Biochemist: The target is profilin from Entamoeba, with this sequence: MTWQEYVDVELIGSGYCKSAVIIGMDGTENAVSLHCHLEKNEIANLISLFGDSKKRQTGMKIKLKGTGCIIQYGGDRTITAMSEKEDEGFVIVKTKQVIIVATYGDYMKEEQCLLVVEKLADYLIQKGF

The starting nanobody, numbered sequentially along its chain, is: QWQLVESGGGLVQAGGSLRLSCTASGFTFSDVTMGWYRQTAGNEREWVAFINPIGGTNYADSVEGRFTISRDNAKNTVYLQMNSLKPEDTAVYYCAAYLVEEDSPLLDHYWGQGTPVTVSS

Structural biologist: Everything said here about structures and binding comes from computed predictions, not measurements.

Biochemist: How does the first candidate fare, with T33S in CDR1?

Structural biologist: Computed binding goes down sharply. The binder's Thr33 hydrogen-bonds to the backbone of profilin's Ser14 and rests against Ser14 and Gly15. Serine keeps the hydroxyl, yet the complex can no longer be modelled reliably. Threonine's methyl group probably fills space and helps aim that hydroxyl.

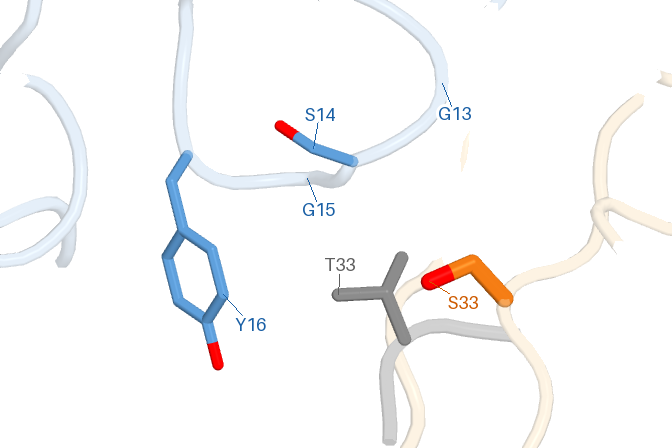
T33S near profilin's Ser14 and Gly15, with the old side chain gray, the new one orange and target residues blue. Dashes in these pictures mark polar contacts in a single prediction; a bond that most other predictions lack is treated as absent in the text.

Biochemist: What about L106Y, in CDR3?

Structural biologist: It ranks far below the starting design. The binder's Leu106 lies against Glu10, Leu120 and Tyr123, all in profilin's helices. With tyrosine, no dependable binding arrangement emerges, which suggests that a long, rigid ring does not fit where leucine does.

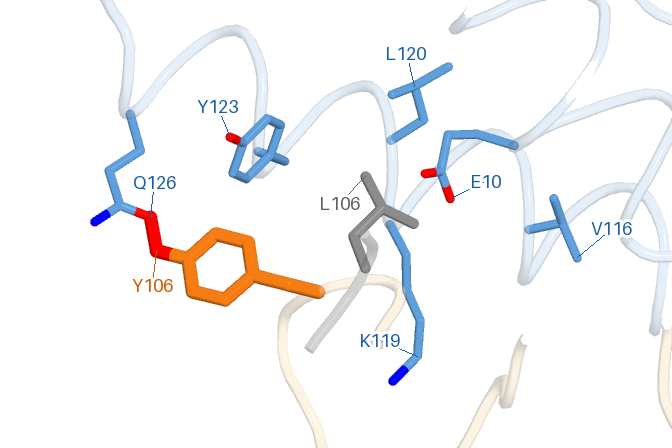
L106Y with the target's Glu10, Leu120 and Tyr123.

Biochemist: And N58D, in CDR2?

Structural biologist: Predicted affinity decreases greatly. The binder's Asn58 hydrogen-bonds to the backbone of profilin's Lys18, whereas the aspartate candidate cannot be placed with confidence. The two side chains have similar shapes, but aspartate is charged and cannot donate a hydrogen bond, and either difference could be responsible.

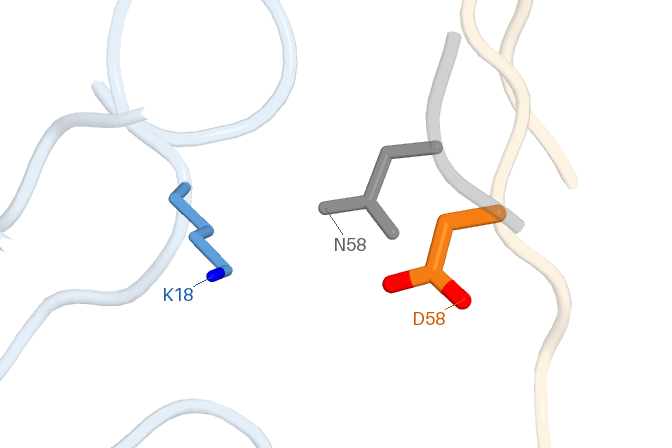
N58D beside the target's Lys18.

Biochemist: Staying in CDR2, what does N52R do?

Structural biologist: The modelled interface deteriorates severely. The binder's Asn52 hydrogen-bonds to the backbones of profilin's Gly15 and Tyr107, linking two loops, and nestles against Gly15 and Tyr16. Arginine is probably too long for this close fit, and the nanobody's position becomes uncertain.

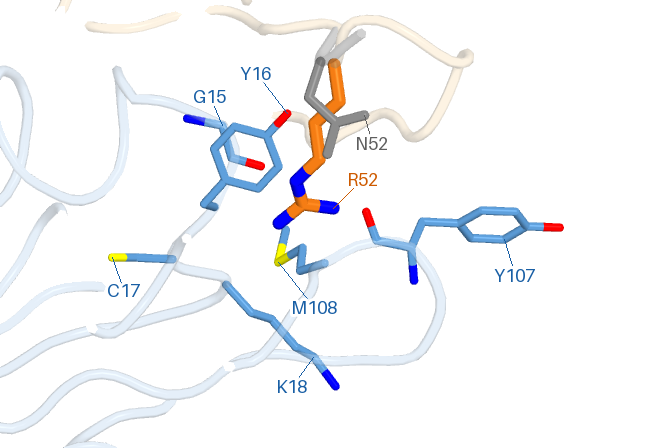
N52R laid onto the earlier design's pose, near the target's Gly15, Tyr16 and Tyr107.

Biochemist: How does L106K compare?

Structural biologist: It also ranks far lower, with no trustworthy model of the complex. Lysine might in principle pair with profilin's Glu10, but leucine also touches the target's Leu120 and Tyr123, where a charge is likely to be costly. Together with L106Y, this points to a need for a medium-sized, nonpolar side chain.

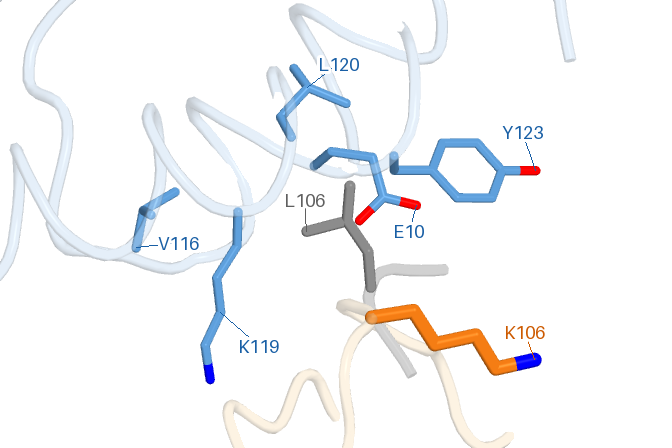
L106K among the target's Glu10, Lys119, Leu120 and Tyr123.

Biochemist: What happens with E102Y, in CDR3?

Structural biologist: Computed binding drops steeply, and the candidate has no well-defined placement. The binder's Glu102 uses its backbone to hydrogen-bond to profilin's Lys119. Tyrosine has the same backbone atoms, so that contact does not explain the result. A change in loop shape or the loss of negative charge may matter.

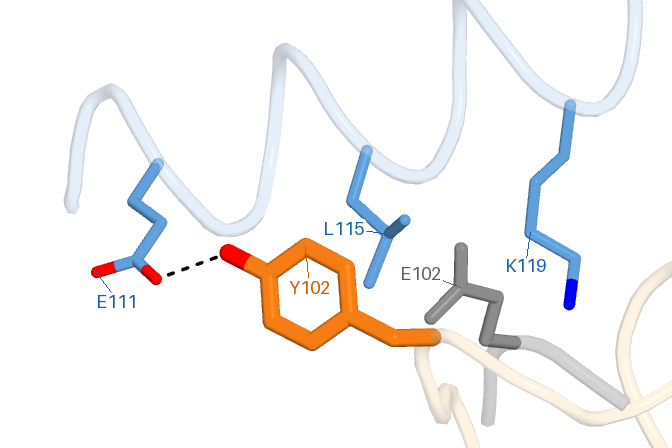
E102Y with the target's Glu111, Leu115 and Lys119.

Biochemist: And Y98I, earlier in that loop?

Structural biologist: Computed binding goes up sharply, making this the best design so far. The binder's Tyr98 presses against profilin's Gly13, while isoleucine only grazes Gly13 and Ser14, so added contact does not account for the gain. Possibly the ring crowds this helix, and a smaller side chain lets the nanobody settle more comfortably.

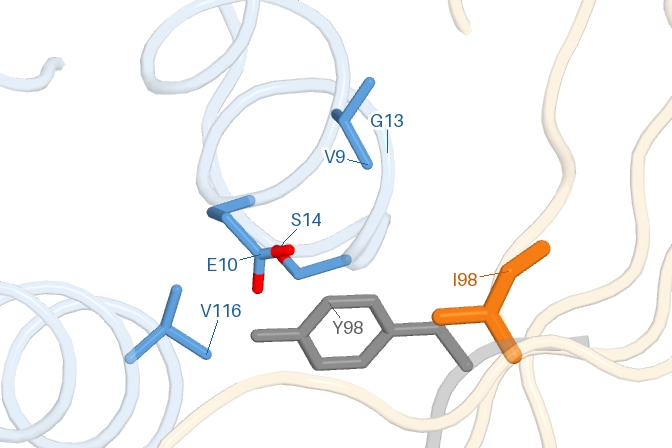
Y98I facing the target's Gly13 and Ser14.

Biochemist: With Ile98 carried forward, what does T33S do now?

Structural biologist: It ranks far lower than the best design so far. Threonine's hydrogen bond to profilin's Ser14 backbone and its fit against Ser14 and Gly15 again give way to an unreliable model. The methyl group seems to matter with either residue at binder position 98.

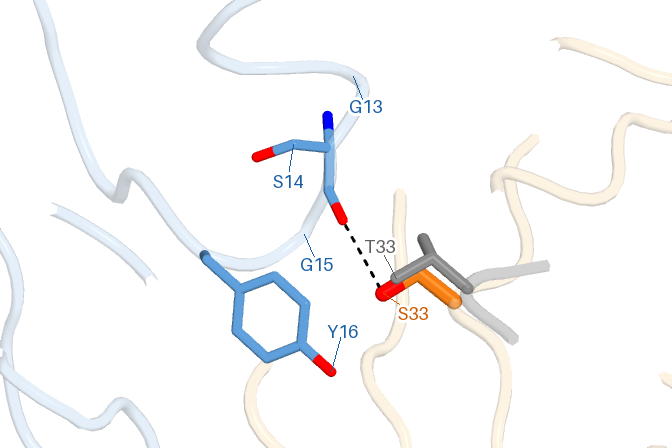
T33S in the Ile98 design, near the target's Ser14 and Gly15.

Biochemist: What is the effect of G56I, in CDR2?

Structural biologist: The modelled interface deteriorates markedly. The binder's Gly56 just brushes profilin's Tyr107, and isoleucine makes only a glancing contact with the neighbouring Met108. Meanwhile, the binder's Asn52 loses its hydrogen bond to the target's Tyr107 backbone and its contact with Tyr16, and the binder's Trp47 comes away from profilin's Ile12. The added bulk appears to disturb the fit well beyond the mutation.

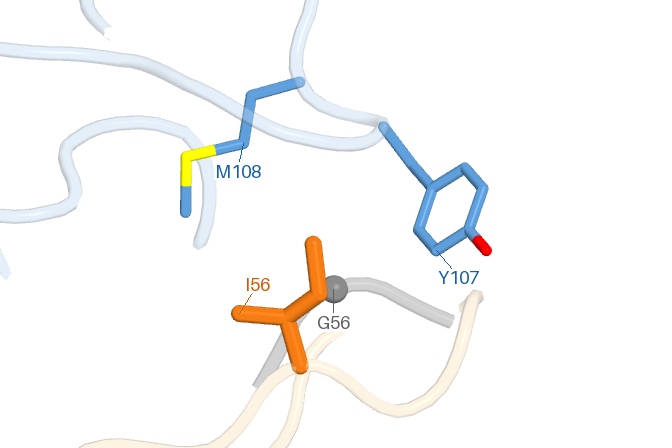
G56I beside the target's Tyr107 and Met108.

Biochemist: How about I54T, two residues away?

Structural biologist: Predicted affinity is essentially unchanged, and the mutation is not kept. The binder's Ile54 leans on profilin's Tyr107, whereas threonine hydrogen-bonds to that residue's backbone. It looks like an even exchange of packing for a polar contact.

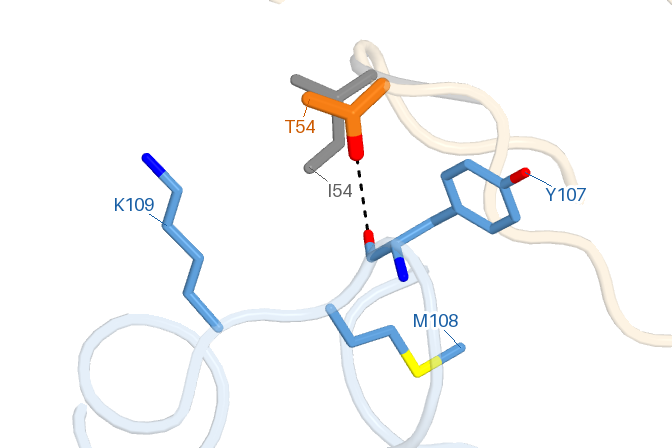
I54T with the target's Tyr107, Met108 and Lys109.

Biochemist: And I54E, at the same position?

Structural biologist: Predicted affinity increases, and this becomes the best design so far. Glutamate keeps the contact with profilin's Tyr107 and also lies against its Tyr16 and Lys109, forming a hydrogen bond with the former and a salt bridge with the latter. Its reach and charge probably let it add polar interactions while still packing, where threonine merely swaps one for the other.

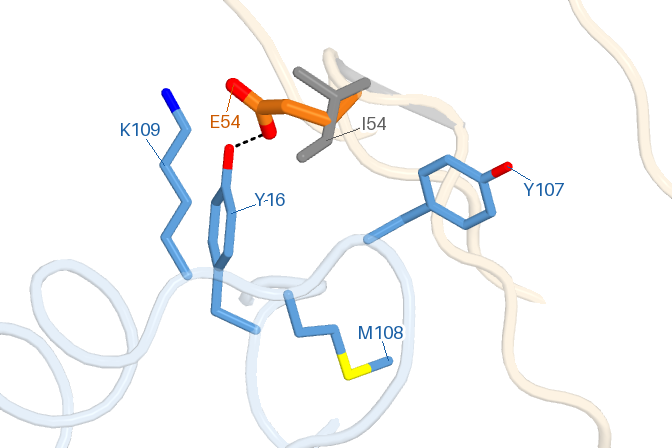
I54E among the target's Tyr16, Tyr107 and Lys109.

Biochemist: On top of Ile98 and Glu54, what does V100I do in CDR3?

Structural biologist: The modelled interface improves, so this mutation is kept too. In the preceding design, the binder's Val100 rests on profilin's Leu115. Isoleucine holds that contact and also reaches the target's Tyr16 and Val116. One extra carbon seems to fill this hydrophobic patch more completely while preserving valine's branched shape.

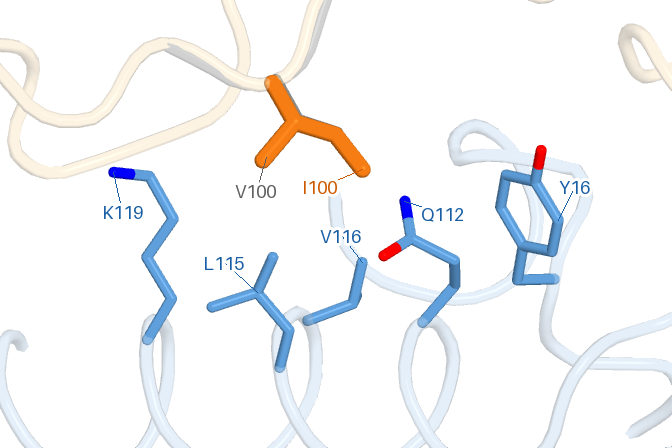
V100I with the target's Tyr16, Leu115 and Val116.

Biochemist: With those three mutations in place, how does G56N fare?

Structural biologist: It ranks much lower. The binder's glycine only skims profilin's Asp106 and Tyr107, while asparagine hydrogen-bonds to the Asp106 backbone and sits against Met108. The binder's Thr33 also gains contact with the target's Gly15. However, profilin's Tyr107 loses both its backbone hydrogen bond with the binder's Asn52 and its packing with the binder's Glu54. Both replacements for Gly56 break that same hydrogen bond, suggesting that a side chain here displaces CDR2.

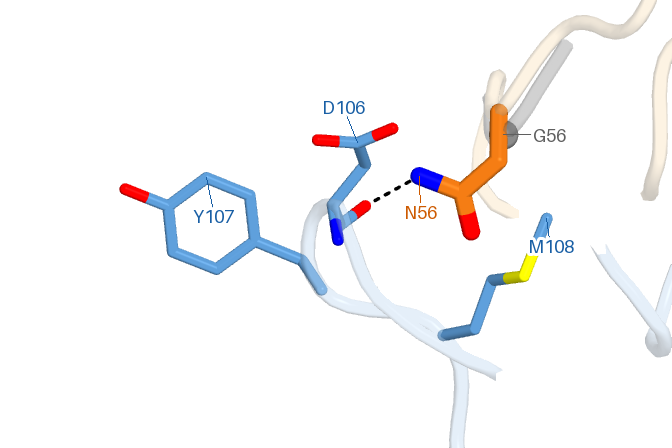
G56N near the target's Asp106, Tyr107 and Met108.

Biochemist: What comes of N52E?

Structural biologist: Computed binding goes down a long way, and no convincing complex is predicted. The binder's Asn52 bridges the backbones of profilin's Gly15 and Tyr107. Glutamate is longer, charged and lacks a side-chain hydrogen-bond donor, so it probably cannot reproduce that bridge.

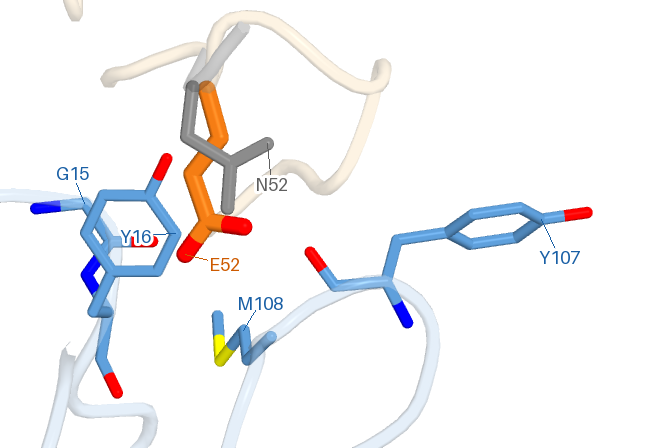
N52E laid onto the earlier design's pose, with the target's Gly15, Tyr16 and Tyr107.

Biochemist: And the shorter acid, N52D?

Structural biologist: Predicted affinity again decreases greatly, leaving the binding arrangement uncertain. Aspartate is about the size of asparagine, so size alone cannot explain this position. Taken with arginine and glutamate, it suggests that the backbones of profilin's Gly15 and Tyr107 need a compact, neutral partner that can donate hydrogen bonds.

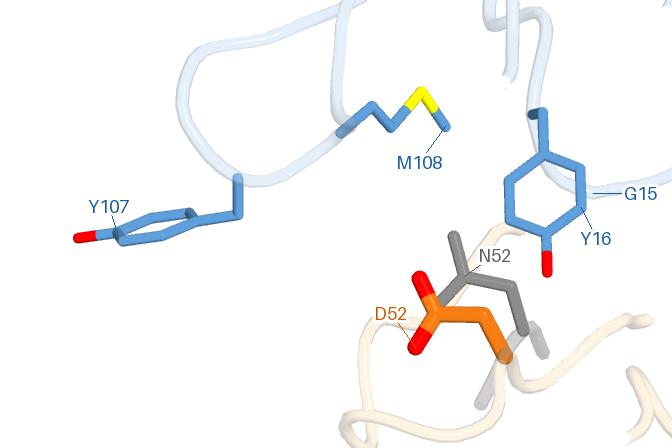
N52D near the target's Gly15, Tyr16 and Tyr107.

Biochemist: What does L107K do, in CDR3?

Structural biologist: That candidate ranks far lower. The binder's Leu107 touches profilin's Glu10 and Ser14 and hydrogen-bonds to Glu10 through its own backbone. Lysine retains all this, adding a salt bridge with Glu10 and a hydrogen bond to that residue's backbone. But the binder's Ile100 loses contact with the target's Leu115 and Val116. The new polar interactions apparently do not repay the lost hydrophobic packing.

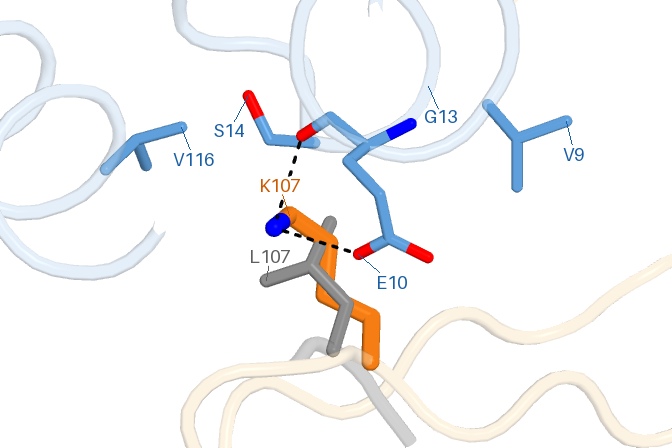
L107K with the target's Glu10, Ser14 and Val116.

Biochemist: Which design is best overall?

Structural biologist: The one combining I54E, Y98I and V100I, which ranks far above the start and has a confidently predicted interface. Its sequence is: QWQLVESGGGLVQAGGSLRLSCTASGFTFSDVTMGWYRQTAGNEREWVAFINPEGGTNYADSVEGRFTISRDNAKNTVYLQMNSLKPEDTAVYYCAAILIEEDSPLLDHYWGQGTPVTVSS

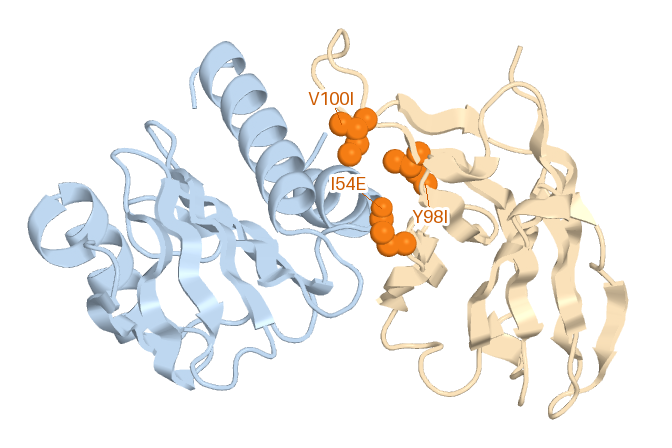
The whole final complex, with profilin pale blue, the nanobody pale orange and the side chains that differ from the start as orange spheres.

Biochemist: So what does this target want from a binder?

Structural biologist: Along profilin's backbone, the predictions favor precisely fitting, neutral polar side chains: the binder's Thr33 for the target's Ser14, Asn52 for its Gly15 and Tyr107, and Asn58 for its Cys17 and Lys18. Beside them, glutamate is preferred at binder position 54, where it reaches the target's Tyr16 and Lys109.

Against the helices, they favor medium-sized aliphatic residues. The binder's Ile100 covers profilin's Leu115 and Val116, Leu106 meets its Glu10 and Tyr123, and Leu107 meets its Glu10 and Ser14. Isoleucine is also preferred to tyrosine at binder position 98. The binder's Trp47 and Phe50 lie against profilin's Ile12, and the CDR3 backbone holds the target's Lys119, although no candidate tests those two aromatic residues.

The predictions argue against replacing the binder's Gly56 with a bulkier residue, trimming Thr33 to serine, putting tyrosine at 102 or 106, charging position 52, or using aspartate at 58 or lysine at 106 or 107. A new hydrogen bond or salt bridge appears to help computed binding only when the surrounding contacts survive.